The target is an HTH LytTR-type domain-containing protein from the bacterium Runella, and the sequence used here may be a single domain of it. LytTR domains are best known as DNA-binding modules of bacterial transcription regulators. The binder is a minibinder of 83 residues. Both the structures and the effects on binding described below are computed estimates, and none has been tested by experiment.

The target sequence is: MNALSHLPNSGNYLVLLRGRLRLRIADIVRLEADRNYTRFVLADGRALLMARTLGSFEKELSSIFFRANKSVLVNRLYIKVFAKDWLEMMDGFGVAVARRRKI

The starting binder sequence is: MEPRRVDLTALGIKPEHAREVLEAAREELGLEPDEVIVEMNIRPGRRPTKRLVVAADPSELPEIARQFAEAARRLAAELERRQ

The two are predicted to dock like this:
């Protein structure tokens, strides 16, 4: 049990497709920018691609997700190691951490 | 409330072309950004699968699937010309 399991819950779900698709926030490992599109990496091995910018999702998910750099928004629940200039996800995925985002 | 899923795997469209597929689907079907996504199942040791997932009125589902199948065939031909 990590301390992040006690964070305020603003809905448990990210709602997509005009309400027709609901993603549990705990199932989303990270979001990656693909130009003006966003790729969702899910814990069950799926990936989703949507025509919304990463920044638009950052505002909605800011309570649980950390914007590591301009291209990656990570779910804090899946961070294994957080270092000065990088972090490692529980699945071994490494992410550079931009200096401006260390606050 | 279930979104419509259109299986793209049999069309031979590679996972690395997901953005092009999504752009083509939106253009051909007149869909807004919040009405369609591309879903990929990329598990190690499994054949990749790809689906278009649309928020559609149930009365429109057969026509949307038909129109997208036609657009997907055109996209596949275009992608073959690109390498």
């Amino acid at each position: 049990m990590n301390a992040l399991s006690h964070l305020p819950n603003s809905g448990n779900y990210l709602v997509l497709l005009r309400g027709r698709l609901r993603l549990r926030i705990a199932d989303i490992v990270r979001l990656e920018a693909d130009r003006n599109y966003t790729r969702f990496v899910l814990a069950d091995g799926r990936a989703l691609l949507m025509a919304r910018t990463l920044g638009s999702f950052e505002k909605e998910l800011s309570s649980i997700f950390f914007r590591a750099n301009k291209s990656v928004l990570v779910n804090r629940l899946y961070i294994k190691v957080f270092a000065k200039d990088w972090l490692e996800m529980m699945d071994g995925f490494g992410v550079a951490v931009a200096r401006r985002r260390k606050i | 409330m279930e979104p419509r899923r259109v299986d793209l795997t049999a069309l031979g469209i590679k996972p690395e072309h997901a953005r092009e597929v999504l752009e083509a689907a939106r253009e051909e079907l007149g869909l807004e950004p919040d009405e369609v996504i591309v879903e990929m199942n990329i598990r190690p040791g499994r054949r990749p699968t790809k689906r278009l997932v649309v928020a559609a009125d149930p009365s429109e589902l057969p026509e949307i699937a038909r129109q997208f199948a036609e657009a997907a065939r055109r996209l596949a031909a275009e992608l073959e010309r690109r390498q």

The site on the target is built mainly from strands, with R20 and L21 on one, D34 and Y37 on another, and G45 to M50 on a third. Loop residues L17, R18, R35, D44, A51 and R52 border them. The surface is mixed in character: L17, L21, L48, L49 and M50 are hydrophobic, Y37 is aromatic, and the arginines R18, R20, R35, R46 and R52 make much of the rest positively charged. In the starting model, the binder's second strand runs along the target's G45 to M50 strand. Backbone hydrogen bonds link the binder's V38, M40 and I42 to the target's L49, A47 and G45 respectively. The binder's first helix covers Y37 and its surroundings, while the loop residues D34 and E35 of the binder form salt bridges with the target's R18. This design is the first baseline, and each mutant is compared with the baseline current at that point.

The first mutant carries R26G, in the binder's first helix. In the baseline, R26 hydrogen-bonds to the target's Y37 and packs against A51. Introduced into the baseline, R26G is predicted to produce no net change in binding to the target, and the baseline is kept. G26 has no steady contact with the target, and the neighboring E23 no longer packs against Y37, although the binder's I37 gains contact with the target's L16. The contacts of R26 therefore appear to contribute little on balance.

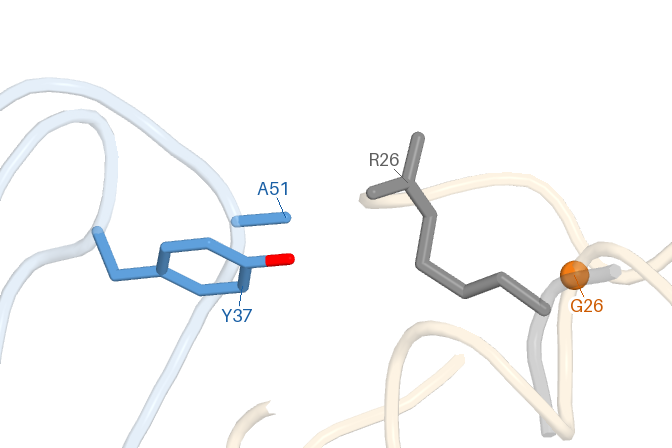
Close-up of R26G, with the old side chain in gray, the new one in orange and the target's Y37 and A51 in blue. Dashes in these pictures mark polar contacts in a single prediction; the text counts only contacts that most of the models share.

M1Y alters the binder's first residue, which lies in a loop. M1 packs against the target's R20. Applied to the baseline, M1Y is predicted to be binding-neutral, so the baseline stays in place. Y1 also packs against R20. An aromatic ring can lie against an arginine much as a methionine side chain can, which may be why the exchange makes no difference.

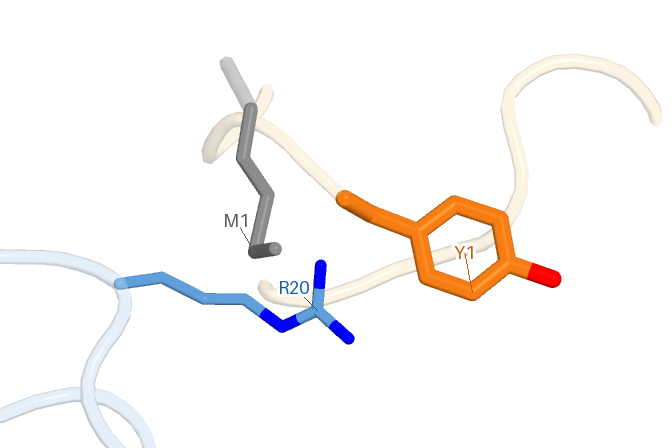
Close-up of M1Y, with the old binder laid onto the new pose and the target's R20 drawn.

The R19Q mutant returns to the first helix. R19 packs against the target's Y37 and R35, and its charge lies close to the like charge of R35. Once R19Q is introduced, the interaction between this binder and the target is predicted to weaken, and the baseline is unchanged. The model does not settle on a reliable placement of the mutant, so its contacts cannot be read. Glutamine is shorter than arginine and probably covers less of Y37 and R35, a loss that seems to outweigh any relief from the like charges.

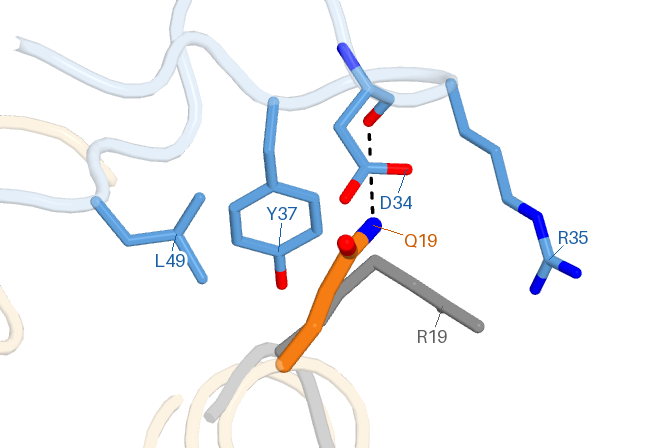
Close-up of R19Q, with the target's D34, R35, Y37 and L49 drawn.

E39T falls in the binder's second strand. E39 forms a salt bridge with the target's R46 and packs against R46 and L48. Introduced into the baseline, E39T is predicted to produce a large loss in binding to the target, and it is not carried forward. No dependable pose is obtained for the mutant. Threonine has no charge with which to answer R46, and the loss of the salt bridge is the likely reason.

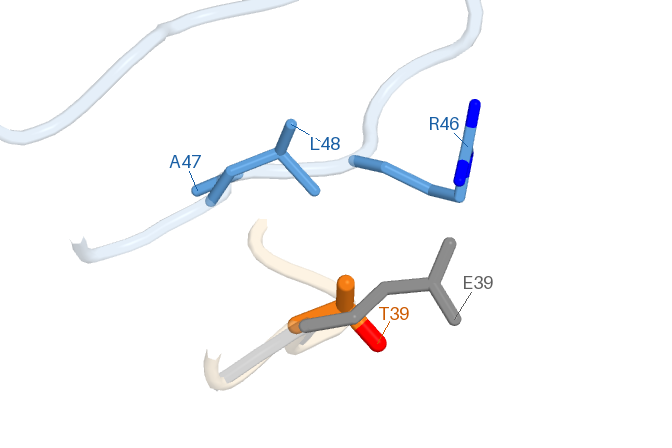
Close-up of E39T, with the target's R46, A47 and L48 drawn.

The same residue is changed in E39I, again from a baseline in which E39 pairs with the target's R46 and touches L48. Applied to the baseline, E39I is predicted to disfavor binding strongly, and the baseline remains. Here too the modelled placement is unreliable. Isoleucine is larger and more hydrophobic than threonine and could in principle suit L48, yet the two mutants fare alike. What they share is the missing negative charge, which points again to the pairing with R46.

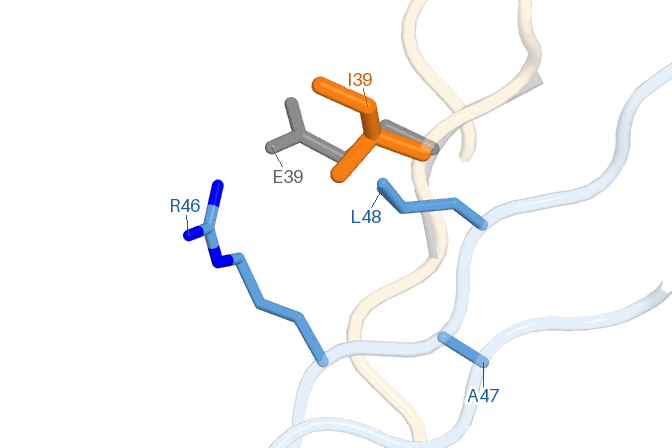
Close-up of E39I, with the target's R46, A47 and L48 drawn.

I37L concerns another residue of the second strand. I37 packs against the target's L17, L48 and M50, a hydrophobic part of the site. Once I37L is introduced, the interaction between this binder and the target is predicted to strengthen, and the mutant becomes the new baseline. L37 touches the same three residues. The two side chains are equal in size and differ only in branching, so leucine may simply fit better here, but the contacts themselves do not show why.

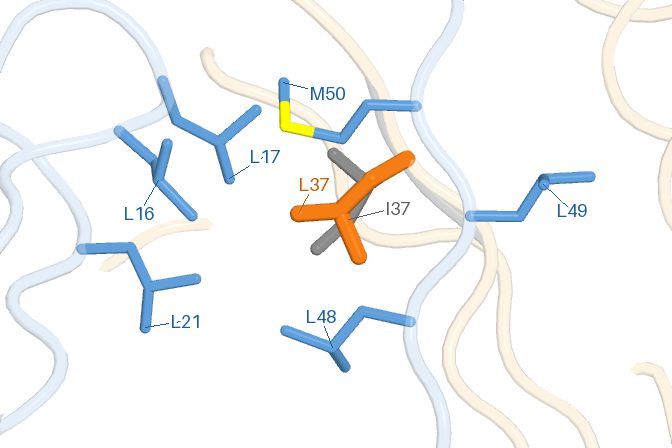
Close-up of I37L, with the target's L16, L17, L21, L48, L49 and M50 drawn.

The M1E mutant replaces the first residue in a baseline that now contains L37. M1 still packs against the target's R20. Introduced into the baseline, M1E is predicted to produce no net change in binding to the target, and the baseline stands. E1 makes only marginal contact with R20, while the binder's I42 gains packing against A47. Opposite charges might be expected to attract, but no salt bridge forms in the model, so the charge appears to bring no advantage at this position.

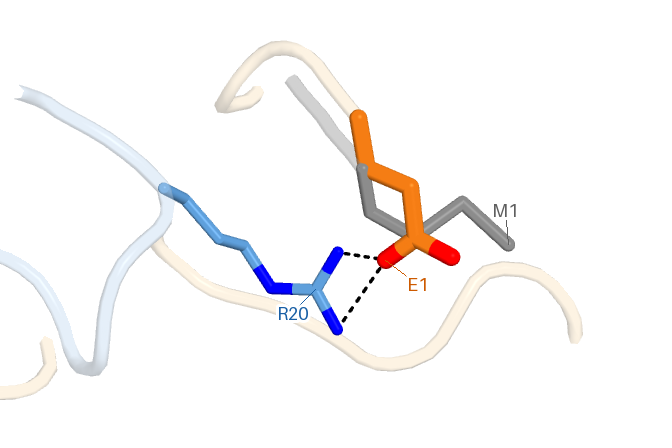
Close-up of M1E, with the target's R20 drawn.

N41D lies at the end of the binder's second strand, where N41 packs against the target's R46. Applied to the baseline, N41D is predicted to favor binding, and D41 is carried forward in the new baseline. The direct contacts are slim: D41 only grazes G45 and R46. The binder's I42 gains packing against A47, and its R43 loses a hydrogen bond to the backbone of the target's D44. Asparagine and aspartate are nearly equal in size, so the added negative charge near R46 is the more likely source of the predicted gain.

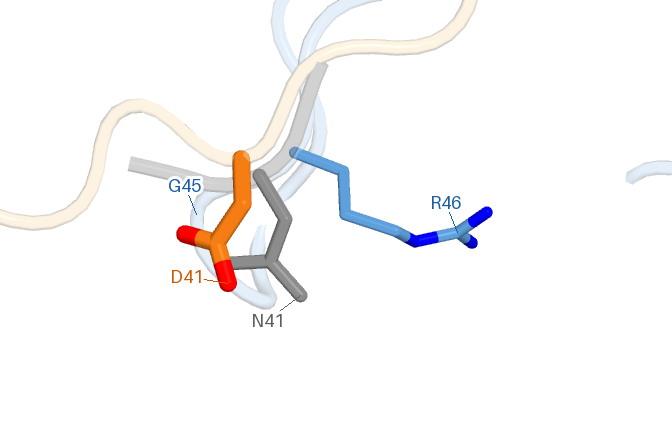
Close-up of N41D, with the target's G45 and R46 drawn.

M1I is made in this updated baseline, where M1 again packs against the target's R20. Once M1I is introduced, the interaction between this binder and the target is predicted to persist essentially unaltered, and the baseline is retained. I1 keeps the packing against R20, and the binder's R43 now touches D44. One hydrophobic side chain replaces another at the edge of the interface, which is consistent with the absence of any clear effect.

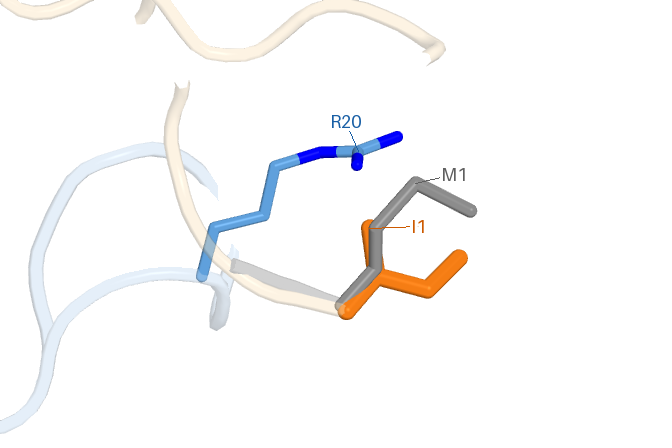
Close-up of M1I, with the target's R20 drawn.

L37K alters the residue that, in the baseline, rests against the target's L17, L48 and M50. Introduced into the baseline, L37K is predicted to produce a large loss in binding to the target, and L37 is kept. The model gives no trustworthy pose for the mutant. Lysine places a positive charge where the surroundings are hydrophobic and offer nothing to neutralize it, which is the probable cause.

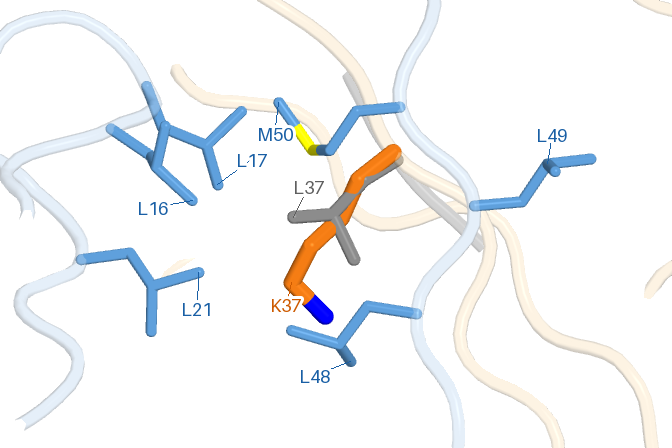
Close-up of L37K, with the target's L16, L17, L21, L48, L49 and M50 drawn.

R4Q lies in the binder's first strand, and R4 has no steady contact with the target. Applied to the baseline, R4Q is predicted to favor binding by a large margin, and the mutant becomes the baseline. Q4 does not touch the target either. Elsewhere, the binder's D41 packs against R46, R43 against D44 and A55 against R18, while I42 loses its contact with A47. These small shifts do not account for the size of the effect. Removing a positive charge from a binder that faces an arginine-rich surface may help, but this remains a tentative reading.

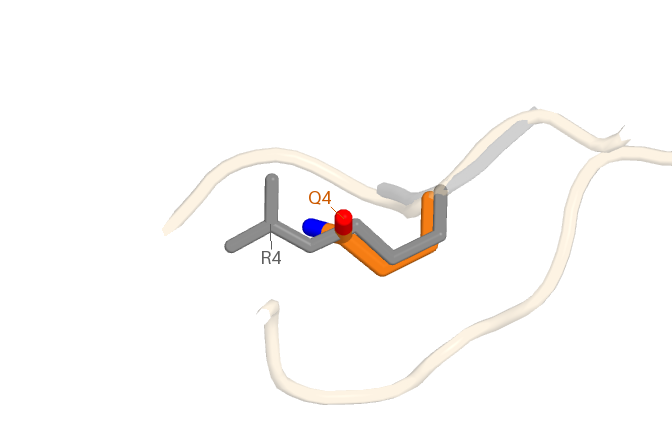
Close-up of R4Q, where no target residue is close enough to be drawn.

P3T is introduced beside that position, in the loop at the start of the binder. In the current baseline, P3 packs against the target's L17 and R20. Once P3T is introduced, the interaction between this binder and the target is predicted to weaken, and P3 is retained. T3 keeps R20 but loses L17, and the binder's A55 loses R18. A new hydrogen bond from the backbone of the binder's E2 to R20 does not compensate. Threonine is more polar than proline and leaves the chain more flexible, and either property could contribute.

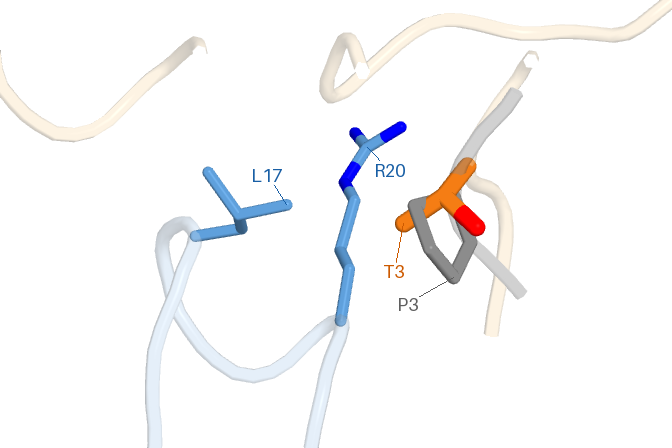
Close-up of P3T, with the target's L17 and R20 drawn.

The E35D mutant shortens an acidic side chain in the loop before the second strand. E35 packs against the target's R18 and forms a salt bridge with it. Introduced into the baseline, E35D is predicted to produce no net change in binding to the target, and the baseline is kept. D35 preserves the salt bridge. The neighboring D34 of the binder gives up its contacts with R18 and pairs with the target's R52 instead. The negative charges still find arginine partners, which may explain why the shorter side chain is tolerated.

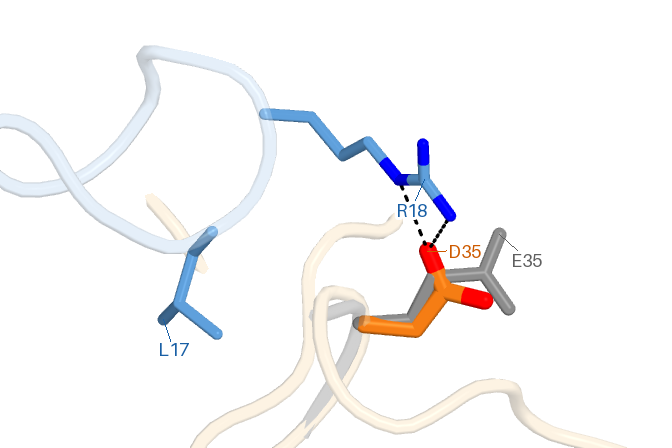
Close-up of E35D, with the target's L17 and R18 drawn.

R26Q is made in a baseline where R26 packs against the target's A51 and no longer hydrogen-bonds to Y37. Applied to the baseline, R26Q is predicted to be binding-neutral, and it is not carried forward. Q26 scarcely reaches A51. As with glycine at this position, most of the local contact disappears without a visible cost, so neither the length nor the charge of the arginine seems important here.

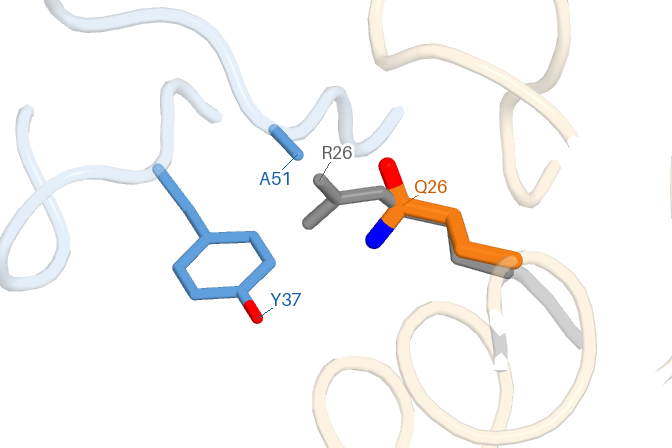
Close-up of R26Q, with the target's Y37 and A51 drawn.

P3V places a second alternative at the third residue, where P3 lies against the target's L17 and R20. Once P3V is introduced, the interaction between this binder and the target is predicted to weaken, and the baseline is unchanged. V3 still packs against both residues, but E23 of the binder loses its packing against Y37, and A55 loses R18. Since valine is hydrophobic and keeps the direct contacts, polarity alone cannot explain the results at this position. The rigidity that proline gives the chain, absent from both valine and threonine, is a plausible common factor.

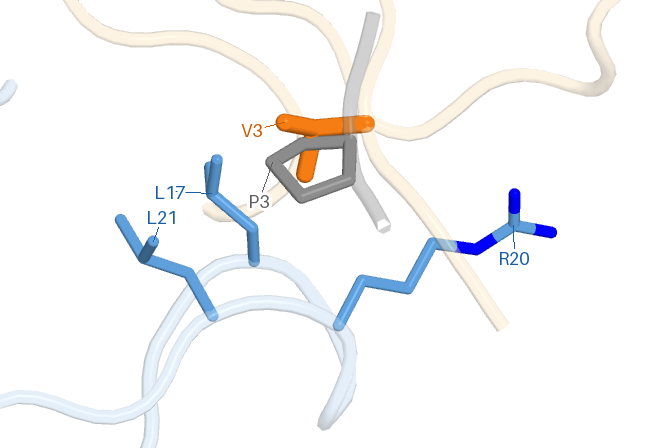
Close-up of P3V, with the target's L17, R20 and L21 drawn.

L37G removes the side chain that packs against the target's L17, L48 and M50. Introduced into the baseline, L37G is predicted to produce no net change in binding to the target, and L37 stays. G37 has only faint contact with L17, L49 and M50. The binder's E39 loses its packing against L48, and the binder's D34 loses both its packing and its salt bridge with R18. In return, R26 hydrogen-bonds to Y37, and D34 forms hydrogen bonds to the backbones of L17 and R18. These new polar contacts may offset the lost packing. Glycine also adds no charge, unlike the lysine tried here earlier.

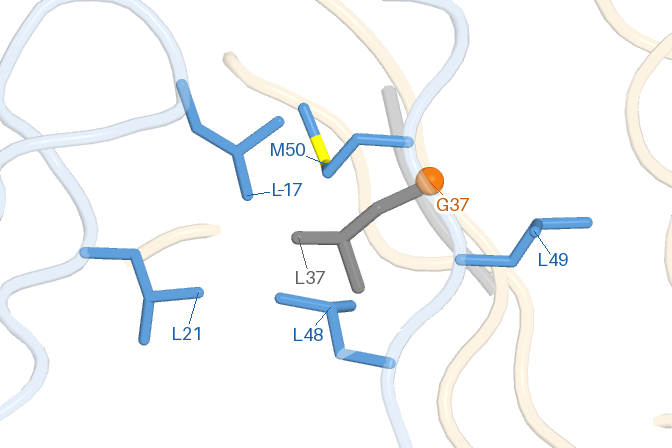
Close-up of L37G, with the target's L17, L21, L48, L49 and M50 drawn.

The R43T mutation lies in the loop after the second strand. R43 packs against the target's D44 and G45, and its side chain hydrogen-bonds to the backbone of D44. Applied to the baseline, R43T is predicted to be binding-neutral, and R43 is retained. The side chain of T43 hydrogen-bonds to the backbone of G45 instead. Both residues can form such a bond, so the length and charge of arginine appear dispensable at this position.

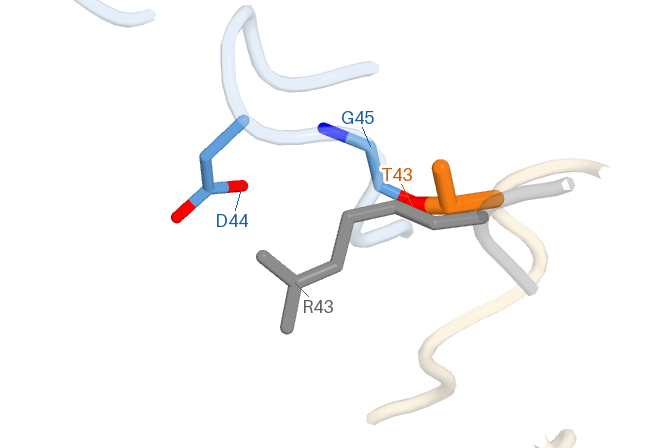
Close-up of R43T, with the target's D44 and G45 drawn.

V38M sits in the middle of the binder's second strand, where the backbone of V38 is hydrogen-bonded to the backbone of the target's L49. Once V38M is introduced, the interaction between this binder and the target is predicted to weaken, and the baseline remains. The backbone pairing survives. However, P3 of the binder loses L17, and L22 loses M50 and A51. Gains by M1 against R20, by the backbone of E23 to Y37, and by I42 against A47 do not make up the difference. The longer methionine may disturb how the neighboring parts of the binder settle on the target.

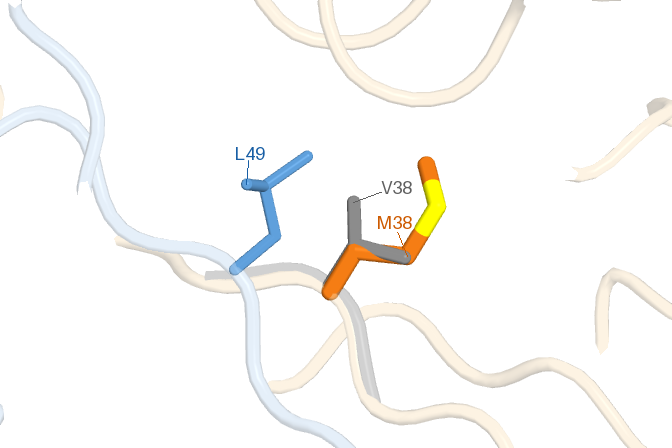
Close-up of V38M, with the target's L49 drawn.

L22E alters the first helix at a residue that packs against the target's Y37, L49, M50 and A51. Introduced into the baseline, L22E is predicted to produce no net change in binding to the target, and L22 is kept. E22 packs against Y37 and hydrogen-bonds to it, but loses the other three residues. The binder's R19 gains a backbone hydrogen bond to Y37 and packing against L49, whereas E23 loses its contacts with Y37, and R26 loses A51. Polar contacts appear to replace hydrophobic ones at roughly equal value.

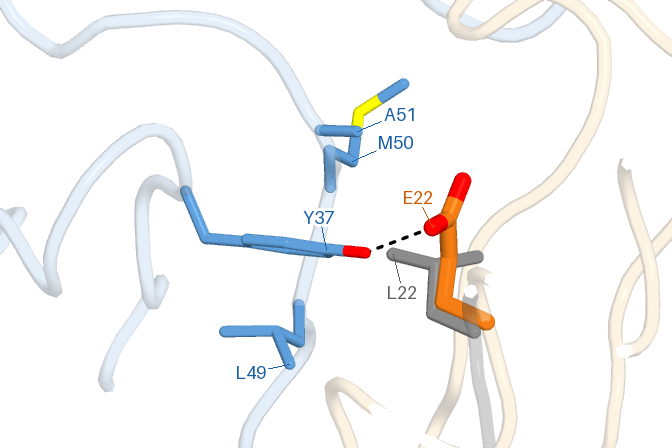
Close-up of L22E, with the target's Y37, L49, M50 and A51 drawn.

The best design of the series is therefore the R4Q mutant, which combines I37L, N41D and R4Q and is predicted to bind far better than the starting design.

The final binder sequence is: MEPQRVDLTALGIKPEHAREVLEAAREELGLEPDEVLVEMDIRPGRRPTKRLVVAADPSELPEIARQFAEAARRLAAELERRQ

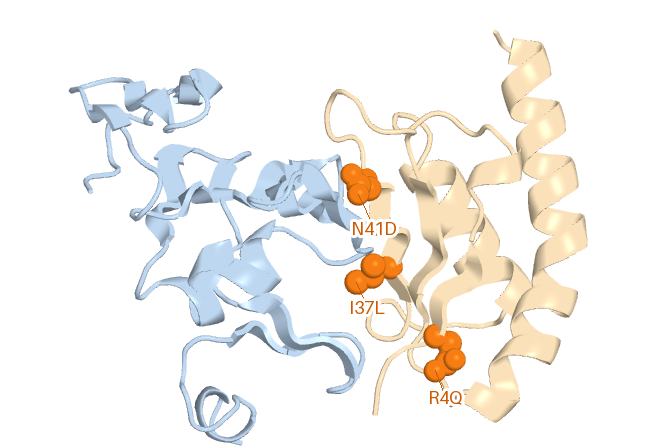
The whole final complex, with the target in pale blue, the binder in pale orange and the side chains that differ from the start shown as orange spheres.

Taken together, the predictions favor a binder whose second strand lies along the target's G45 to M50 strand and places negative charge near R46. E39 is the clearest case, since both uncharged replacements are predicted to cost a great deal. Aspartate at position 41 is favored over asparagine in the same neighborhood. Against R18, the acidic loop residues D34 and E35 of the binder serve a similar role, and aspartate does as well as glutamate at position 35; no uncharged residue is tried there.

Position 37 faces L17, L48 and M50 and favors leucine over isoleucine. Glycine is tolerated, so the hydrophobic side chain is not strictly required, but the positive charge of lysine is to be avoided. At position 38, valine is preferred to the longer methionine, and at position 3, proline is preferred to both threonine and valine. On the helix, R19 is worth keeping beside Y37 and R35, and in the final model it also forms a salt bridge with the target's D34.

Other positions leave more freedom. Residues 1, 26 and 43 accept every replacement tried with no clear change, and L22 accepts glutamate, the one alternative examined. The large predicted gain from R4Q shows that a residue without direct contact can still matter. It fits a general preference for less positive charge on the binder, but with a single replacement at that position and no contact to explain it, this lesson is the least certain of all.